# Exploring nanobody mutations against EXOC6/Sec15

The target is the exocyst complex subunit EXOC6/Sec15 C-terminal domain-containing protein: MMFEMREQYGEILLKKWNLTFRQVLDQDNFSPIPVATEEEYRQFTSQFPFQDPELDKLPFPKKLPFSEFVPRVYSQLKEFIYACLKYYEDLHLRYASTHTHTHTHTHTYNI

The starting nanobody, numbered sequentially along its chain, is: QVQLVETGGGLVQAGGSLRLSCATSGFIVSYYDMGWYRQAPGKERELVASISTFGGTKYADSVKGRFTISRDNAKNTISLEMNSLKPDDTAVYYCNIIDSFLTLYDNWGQGTQVTVSS

Computed backbone of the complex, before any changes:
Amino acid sequence: MMFEMREQYGEILLKKWNLTFRQVLDQDNFSPIPVATEEEYRQFTSQFPFQDPELDKLPFPKKLPFSEFVPRVYSQLKEFIYACLKYYEDLHLRYASTHTHTHTHTHTYNI
Amino acid sequence: QVQLVETGGGLVQAGGSLRLSCATSGFIVSYYDMGWYRQAPGKERELVASISTFGGTKYADSVKGRFTISRDNAKNTISLEMNSLKPDDTAVYYCNIIDSFLTLYDNWGQGTQVTVSS
Repeated sequence: MMFEMREQYGEILLKKWNLTFRQVLDQDNFSPIPVATEEEYRQFTSQFPFQDPELDKLPFPKKLPFSEFVPRVYSQLKEFIYACLKYYEDLHLRYASTHTHTHTHTHTYNI
Repeated sequence: QVQLVETGGGLVQAGGSLRLSCATSGFIVSYYDMGWYRQAPGKERELVASISTFGGTKYADSVKGRFTISRDNAKNTISLEMNSLKPDDTAVYYCNIIDSFLTLYDNWGQGTQVTVSS
């Protein structure tokens, strides 16, 4: 039961990631992102680790050297990874508790 | 830093209308499923309207046909048009990301009070 429930949650996370990735890919236009203002530039370039001093120097309007696929995939992958880490942490805590309880219960019966 | 600022609430007579707005920063709204929630005194926060990354909308049965969620990607905002308001709609309204993953970071704004008098 407990093992089966844990596998089901992991499968749900992976399925959600696969659907999300396919949706991002299908919705993307594969065209450089046009930005007209510093605010738009920062909105997209702050979503992932990106530094381009030469692009910083260009006057507006300008184009980013990537489509929205890049910042969107990075954002969604980051969320998926955090969900996996929380899932793994929850499993670790439950395993430690179950192991401690089982060990204590076994000692009690043997004594 | 994710921030959400709700505006547009107020006091309105039953049958009236309001339009709520959610200004966001620190993320791109079109990258996430977004929703409007409400919380009445002494009750749990409930989702009343949602809009997916591809534009699909869903509504709680209690608000269907009366509320409309929309998204403005250029302004990085979402909105909730509320019509035919009832006293039972009285609550603090919040916008947020709808994703089991992102609820780990509880980034609720202050909300906006909607009060519907009979």

All structures and binding effects here are computed, and confirming them would take experiments.

## 1. Position 99

The binder's Asp99, in CDR3, forms a salt bridge with target Lys16. What happens on mutating aspartate 99 to asparagine?

The candidate ranks worse than the starting baseline and has no reliable pose. Asparagine keeps the shape but drops the charge, which probably weakens the attraction to lysine.

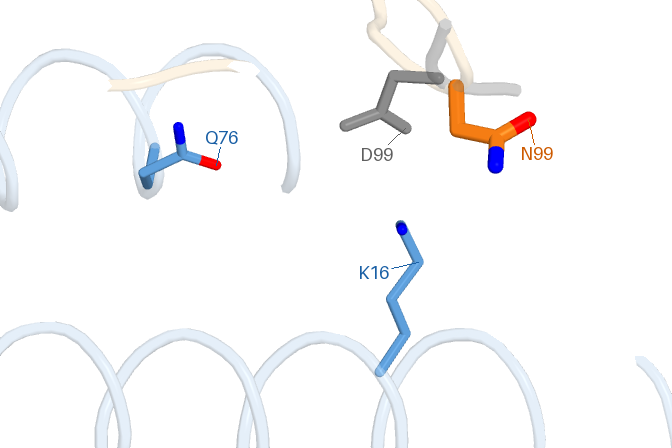
Aspartate 99 to asparagine near target Lys16 and Gln76, with the old side chain gray, the new one orange and target residues blue. These views use one predicted model apiece and draw its polar contacts as dashes; a bond that most other predictions lack is treated as absent in the text.

## 2. Position 31

In CDR1, Tyr31 lies against target Pro71 and Arg72 and hydrogen-bonds to Glu68 and, through a backbone link, Gln76. How does tyrosine 31 to tryptophan fare?

It is predicted to boost binding greatly and becomes the baseline. Trp31 keeps those contacts and reaches target Phe44 and Gln47, suggesting that the larger ring fills the site better while still donating a hydrogen bond.

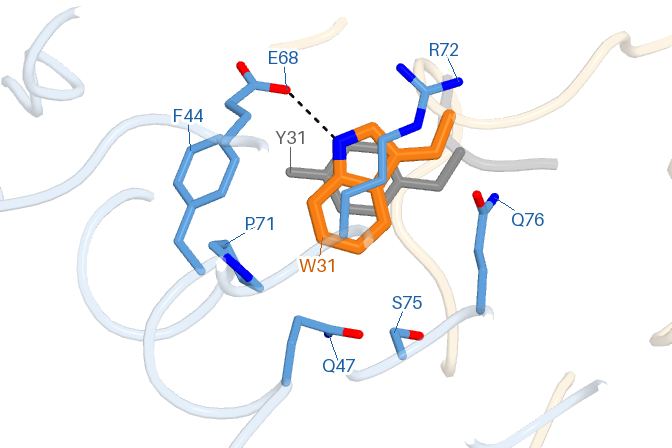
Tyrosine 31 to tryptophan among target Phe44, Gln47, Glu68, Pro71 and Arg72.

## 3. Positions 28, 99 and 102

CDR1's Ile28 rests on target Gln43, Phe44 and Gln47, Asp99 pairs with Lys16, and CDR3's Leu102 meets Glu79. What about isoleucine 28 to leucine, aspartate 99 to asparagine and leucine 102 to aspartate?

This ranks far worse. Leu28 loses target Gln47, Asn99 only grazes Glu79, and Asp102 takes over the Lys16 salt bridge, apparently without making up for the losses.

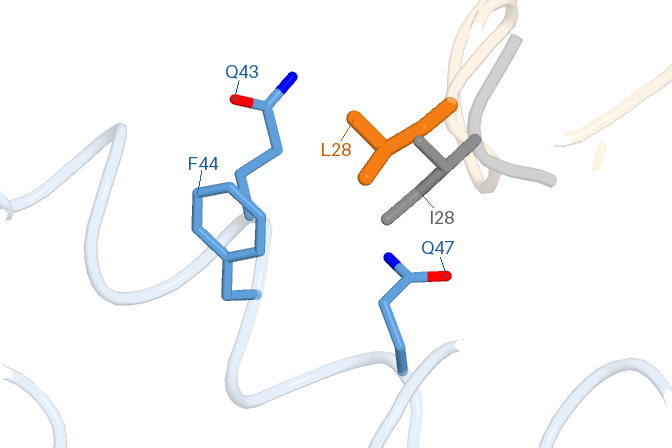
Isoleucine 28 to leucine beside target Gln43, Phe44 and Gln47.

## 4. Positions 28, 30 and 102

Unlike Ile28 and Leu102, CDR1's Ser30 has no lasting target contact. What follows from isoleucine 28 to leucine, serine 30 to arginine and leucine 102 to aspartate?

The set is predicted to be very damaging, and its pose is uncertain. Placing aspartate beside target Glu79 may cause repulsion, though that mutation is not isolated.

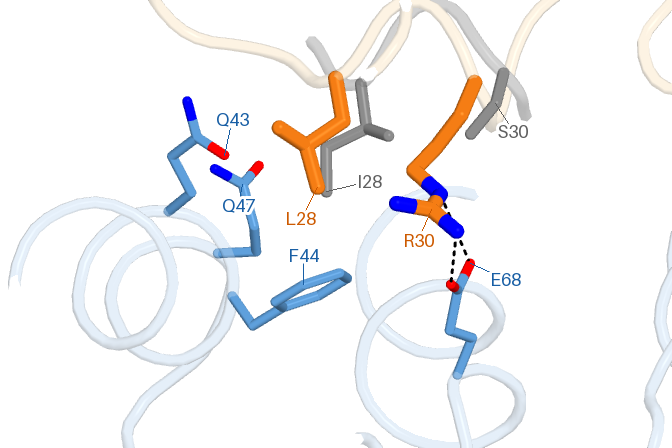
Isoleucine 28 to leucine and serine 30 to arginine near target Phe44 and Glu68.

## 5. Positions 28, 99 and 101

CDR3's Phe101 nestles among target Leu13, Lys16, Trp17, Glu79, Phe80 and Ala83. How do isoleucine 28 to tyrosine, aspartate 99 to glutamine and phenylalanine 101 to tyrosine perform together?

They rank far worse, with no dependable pose. Losing the charge at 99 and adding a hydroxyl to a largely nonpolar site could both contribute.

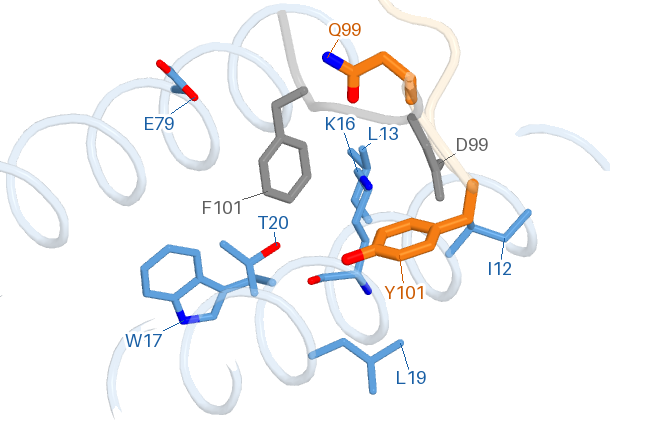
Phenylalanine 101 to tyrosine and aspartate 99 to glutamine near target Leu13, Lys16 and Trp17.

## 6. Positions 31, 101 and 105

Trp31 and Phe101 occupy their aromatic sites, while CDR3's Tyr105 leans on target Lys86. What comes of tryptophan 31 to phenylalanine, phenylalanine 101 to glutamine and tyrosine 105 to phenylalanine?

Predicted binding diminishes sharply, and the pose is unresolved. Shrinking one central ring and removing the other plausibly sacrifices much of the packing.

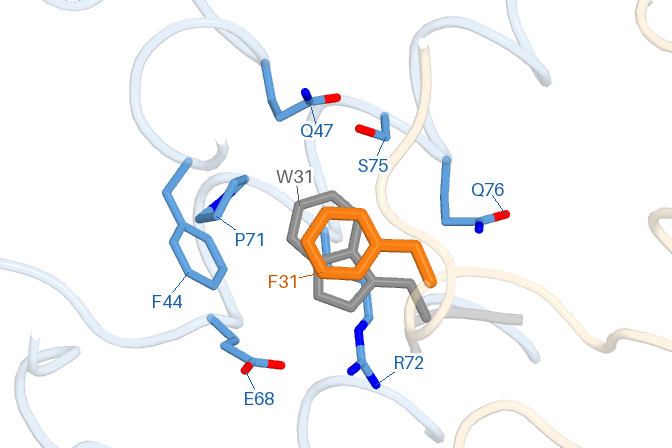
Tryptophan 31 to phenylalanine near target Phe44, Glu68 and Pro71.

## 7. Position 99

Asp99 holds target Lys16 through a salt bridge and a backbone hydrogen bond. With Trp31 present, what does aspartate 99 to asparagine do?

It ranks worse. Asn99 scarcely reaches the lysine, supporting the idea that the charge secures this contact.

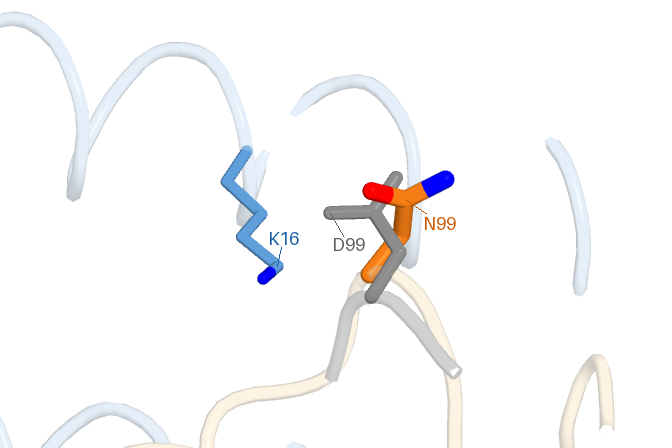
Aspartate 99 to asparagine beside target Lys16.

## 8. Positions 32, 99 and 104

CDR1's Tyr32 hydrogen-bonds to target Glu79, Asp99 pairs with Lys16, and CDR3's Leu104 touches Ala83. What about tyrosine 32 to lysine, aspartate 99 to leucine and leucine 104 to isoleucine?

These are predicted to be highly damaging, leaving the pose in doubt. Lysine could in principle pair with target Glu79, but leucine cannot replace the salt bridge, one likely cost.

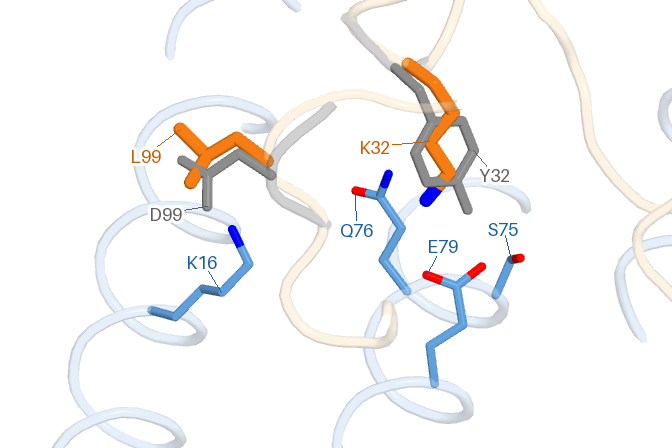
Aspartate 99 to leucine and tyrosine 32 to lysine near target Lys16 and Glu79.

## 9. Positions 28, 30 and 54

Ile28 sits against target Phe44 and its neighbors, Ser30 lacks a steady partner, and CDR2's Phe54 brushes target Gln27. How do isoleucine 28 to leucine, serine 30 to arginine and phenylalanine 54 to threonine fare?

The combination is predicted to be advantageous and becomes the baseline. Leu28 keeps the same partners, Arg30 meets target Phe44 and forms a salt bridge with Glu68, and Thr54 settles against Gln27. The binder's framework Asn73 and Ala74 gain backbone hydrogen bonds to target Gln43.

No mutation earns sole credit. Candidate 4 shares the first two, so its result probably reflects having Asp102, lacking Thr54, or both.

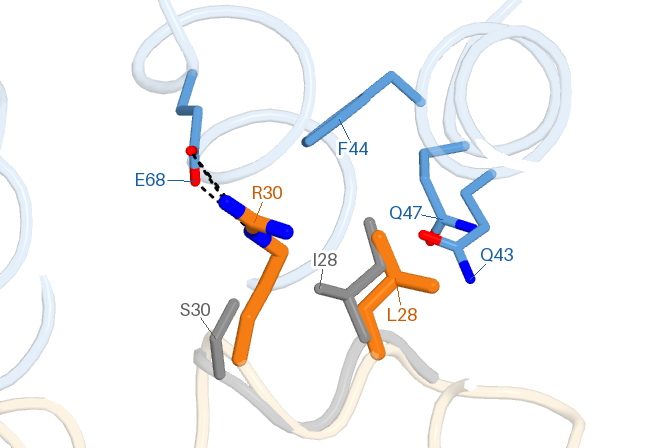
Isoleucine 28 to leucine and serine 30 to arginine beside target Gln43, Phe44, Gln47 and Glu68.

## 10. Position 31

Trp31 spans target Phe44, Gln47, Glu68, Pro71 and Arg72. In this baseline, what does tryptophan 31 to tyrosine do?

It ranks far worse, without a trustworthy pose. The larger ring evidently still matters with Arg30 alongside.

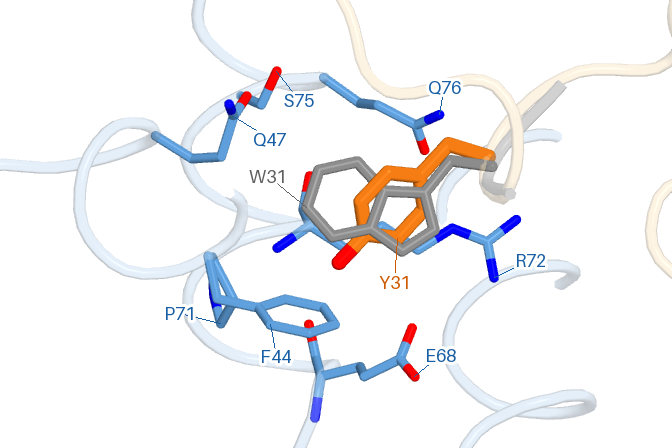
Tryptophan 31 to tyrosine near target Phe44, Gln47 and Pro71.

## 11. Positions 27, 54 and 102

The binder's Phe27, in CDR1, has no stable contact; Thr54 meets target Gln27, and Leu102 meets Glu79. What follows from phenylalanine 27 to leucine, threonine 54 to glycine and leucine 102 to aspartate?

The candidate ranks worse. All the new residues merely skim the target, and Asp102 leaves Glu79, perhaps repelled. The binder's Tyr32 also loses its Glu79 hydrogen bond.

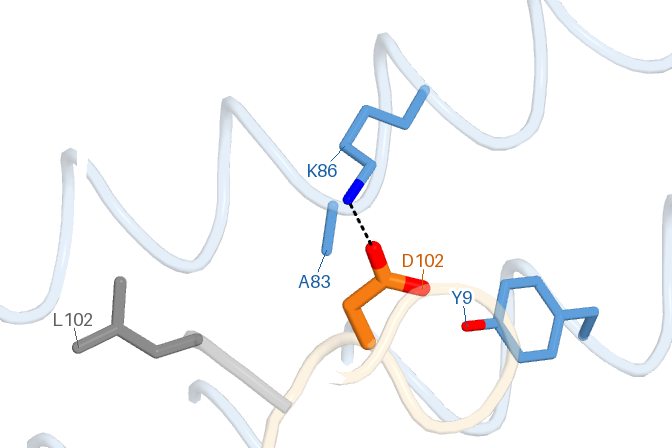
Leucine 102 to aspartate near target Tyr9, Ala83 and Lys86.

## 12. Positions 28, 31 and 102

Leu28 and Trp31 share target Phe44, while Leu102 rests on Glu79. What about leucine 28 to phenylalanine, tryptophan 31 to phenylalanine and leucine 102 to threonine?

They are predicted to diminish binding greatly. Phe28 loses target Phe44, and Thr102 hardly reaches Glu79. Phe31 still packs, but its ring cannot hydrogen-bond to Glu68, and Arg30's salt bridge disappears too. These polar losses may explain part of the drop.

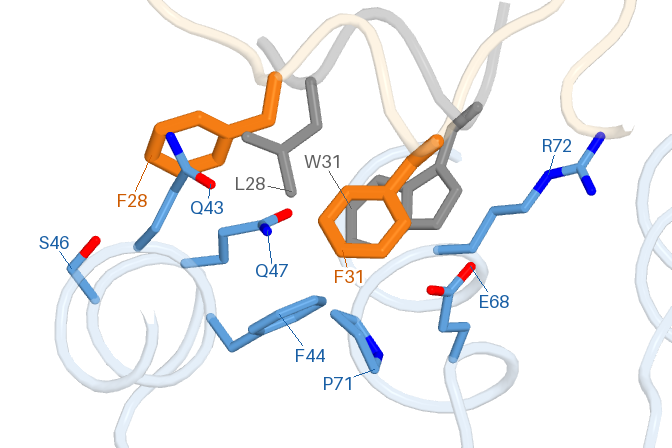
Tryptophan 31 and leucine 28, each to phenylalanine, near target Phe44, Gln47 and Glu68.

## 13. Positions 30, 31 and 99

Arg30 and Trp31 engage target Glu68, and Asp99 engages Lys16. How do arginine 30 to serine, tryptophan 31 to tyrosine and aspartate 99 to asparagine perform?

This candidate ranks far worse, with no convincing pose. It gives up both salt bridges and the larger ring, so the costs probably accumulate.

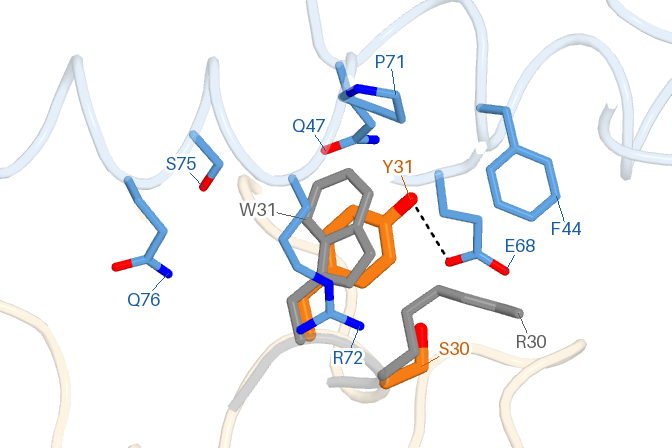
Tryptophan 31 to tyrosine and arginine 30 to serine near target Phe44 and Glu68.

## 14. Position 54

Thr54 lies against target Gln27. What does threonine 54 to glycine do alone?

It is predicted to be tolerated, ranking about level, and the baseline keeps threonine. Gly54 barely meets Gln27, so that packing seems dispensable, and candidate 11's decline more likely involves its other mutations.

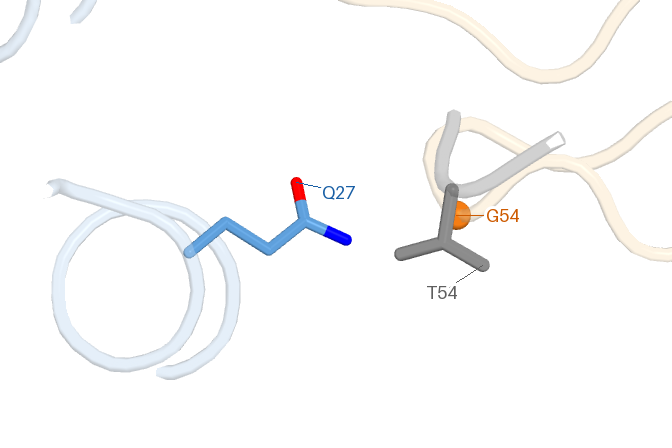
Threonine 54 to glycine beside target Gln27.

## 15. Positions 31, 100 and 104

Trp31 covers target Pro71, CDR3's Ser100 grazes Lys16, and Leu104 touches Ala83. What comes of tryptophan 31 to tyrosine, serine 100 to glycine and leucine 104 to arginine?

The predicted effect is severely damaging, and no clear pose emerges. Losing tryptophan could suffice, so this says little about the other mutations.

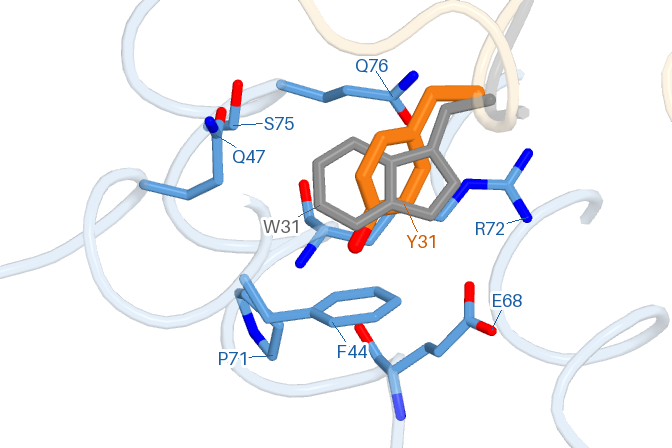
Tryptophan 31 to tyrosine near target Glu68, Pro71 and Arg72.

## 16. Positions 28, 101 and 105

Leu28 contacts target Phe44, Phe101 reaches Leu13 and Trp17, and Tyr105 meets Lys86. What about leucine 28 to isoleucine, phenylalanine 101 to tyrosine and tyrosine 105 to threonine?

Together they rank far worse. Ile28 keeps its partners, but Tyr101 loses target Leu13 and Trp17, Thr105 makes no steady contact, and the framework bonds to Gln43 vanish. Tyrosine's hydroxyl may suit the nonpolar site poorly.

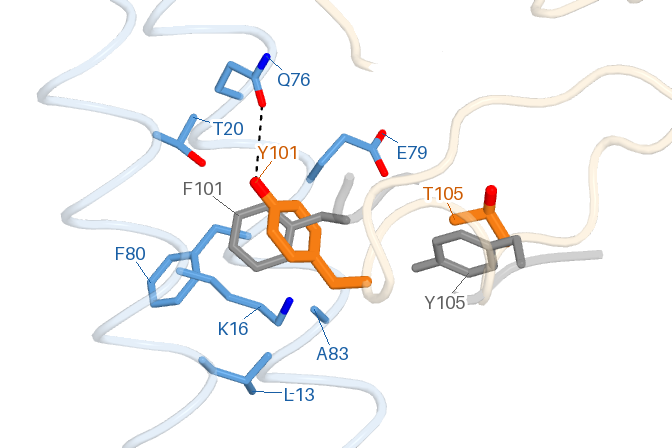
Phenylalanine 101 to tyrosine and tyrosine 105 to threonine, with target Leu13, Lys16, Phe80 and Ala83.

## 17. Position 58

CDR2's Lys58 has no regular target partner. How does lysine 58 to asparagine fare?

Predicted binding is essentially unchanged, and the baseline stands. Asn58 also stays clear of the target, which probably explains the tolerance, although Leu28 loses contact with target Phe44.

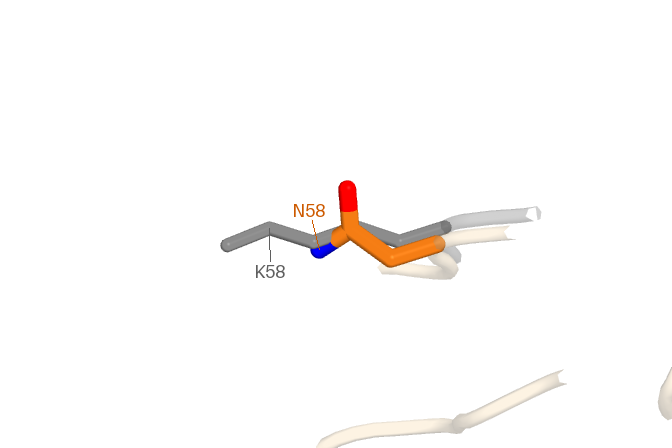
Lysine 58 to asparagine, with no target residue close enough to draw.

## 18. Positions 28, 31 and 53

Leu28 and Trp31 both touch target Gln47, while CDR2's Thr53 hydrogen-bonds to Gln27. What follows from leucine 28 to tyrosine, tryptophan 31 to tyrosine and threonine 53 to serine?

The candidate ranks far worse and cannot be placed reliably. The smaller ring at 31 is again a sufficient suspect.

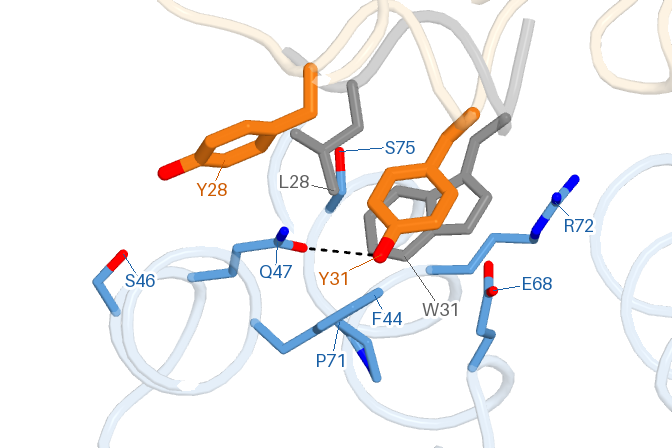
Tryptophan 31 and leucine 28, each to tyrosine, near target Phe44, Gln47 and Pro71.

## 19. Positions 28, 31 and 102

Leu28 and Trp31 flank target Phe44, and Leu102 meets Glu79. How do leucine 28 to threonine, tryptophan 31 to tyrosine and leucine 102 to threonine perform?

They are predicted to be strongly damaging. Thr28 hydrogen-bonds to target Gln47 and Thr102 gains a backbone bond with Glu79, but Tyr31 retains only Pro71 and Arg72. The new bonds apparently cannot offset the lost packing.

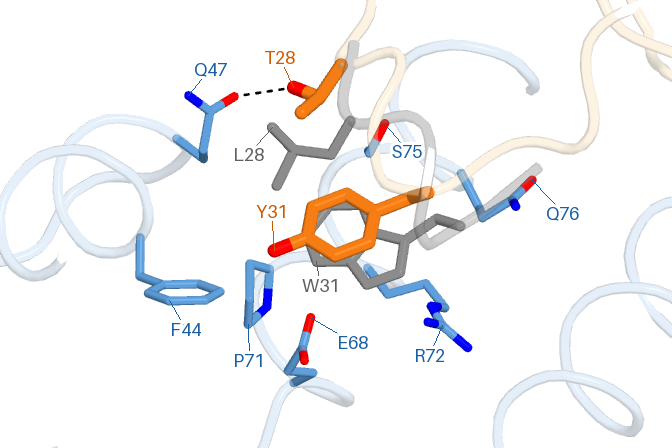
Tryptophan 31 to tyrosine and leucine 28 to threonine near target Gln47, Pro71 and Arg72.

## What the predictions favor

Candidate 9 is the best overall, carrying Leu28, Arg30, Trp31 and Thr54. It ranks far better than the start and has a confidently modelled interface.

Its sequence is: QVQLVETGGGLVQAGGSLRLSCATSGFLVRWYDMGWYRQAPGKERELVASISTTGGTKYADSVKGRFTISRDNAKNTISLEMNSLKPDDTAVYYCNIIDSFLTLYDNWGQGTQVTVSS

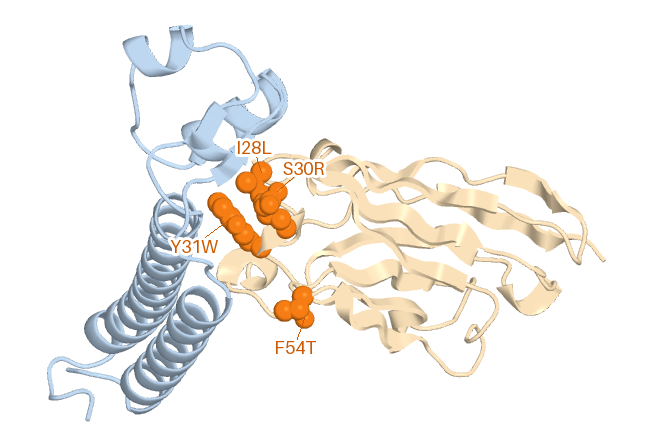
The final complex, with the target pale blue, the binder pale orange and side chains that differ from the start as orange spheres.

Single mutations give the firmest lessons. The predictions favor tryptophan at binder position 31, spanning target Phe44 and Pro71 while bonding to Glu68, and negatively charged aspartate at 99, facing target Lys16. Binder positions 54 and 58 appear more forgiving.

Combined mutations suggest, less firmly, a branched nonpolar side chain at binder position 28, arginine at 30 for target Glu68, phenylalanine at 101 among target Leu13, Trp17 and Phe80, and leucine at 102 against target Glu79. The binder's Tyr32, Thr53, Leu104 and Tyr105 add supporting contacts but are never tested alone.

The predictions argue against shrinking the ring at 31 or neutralizing 99 and, more tentatively, against aromatics at 28, polar groups at 101, and aspartate or threonine at 102.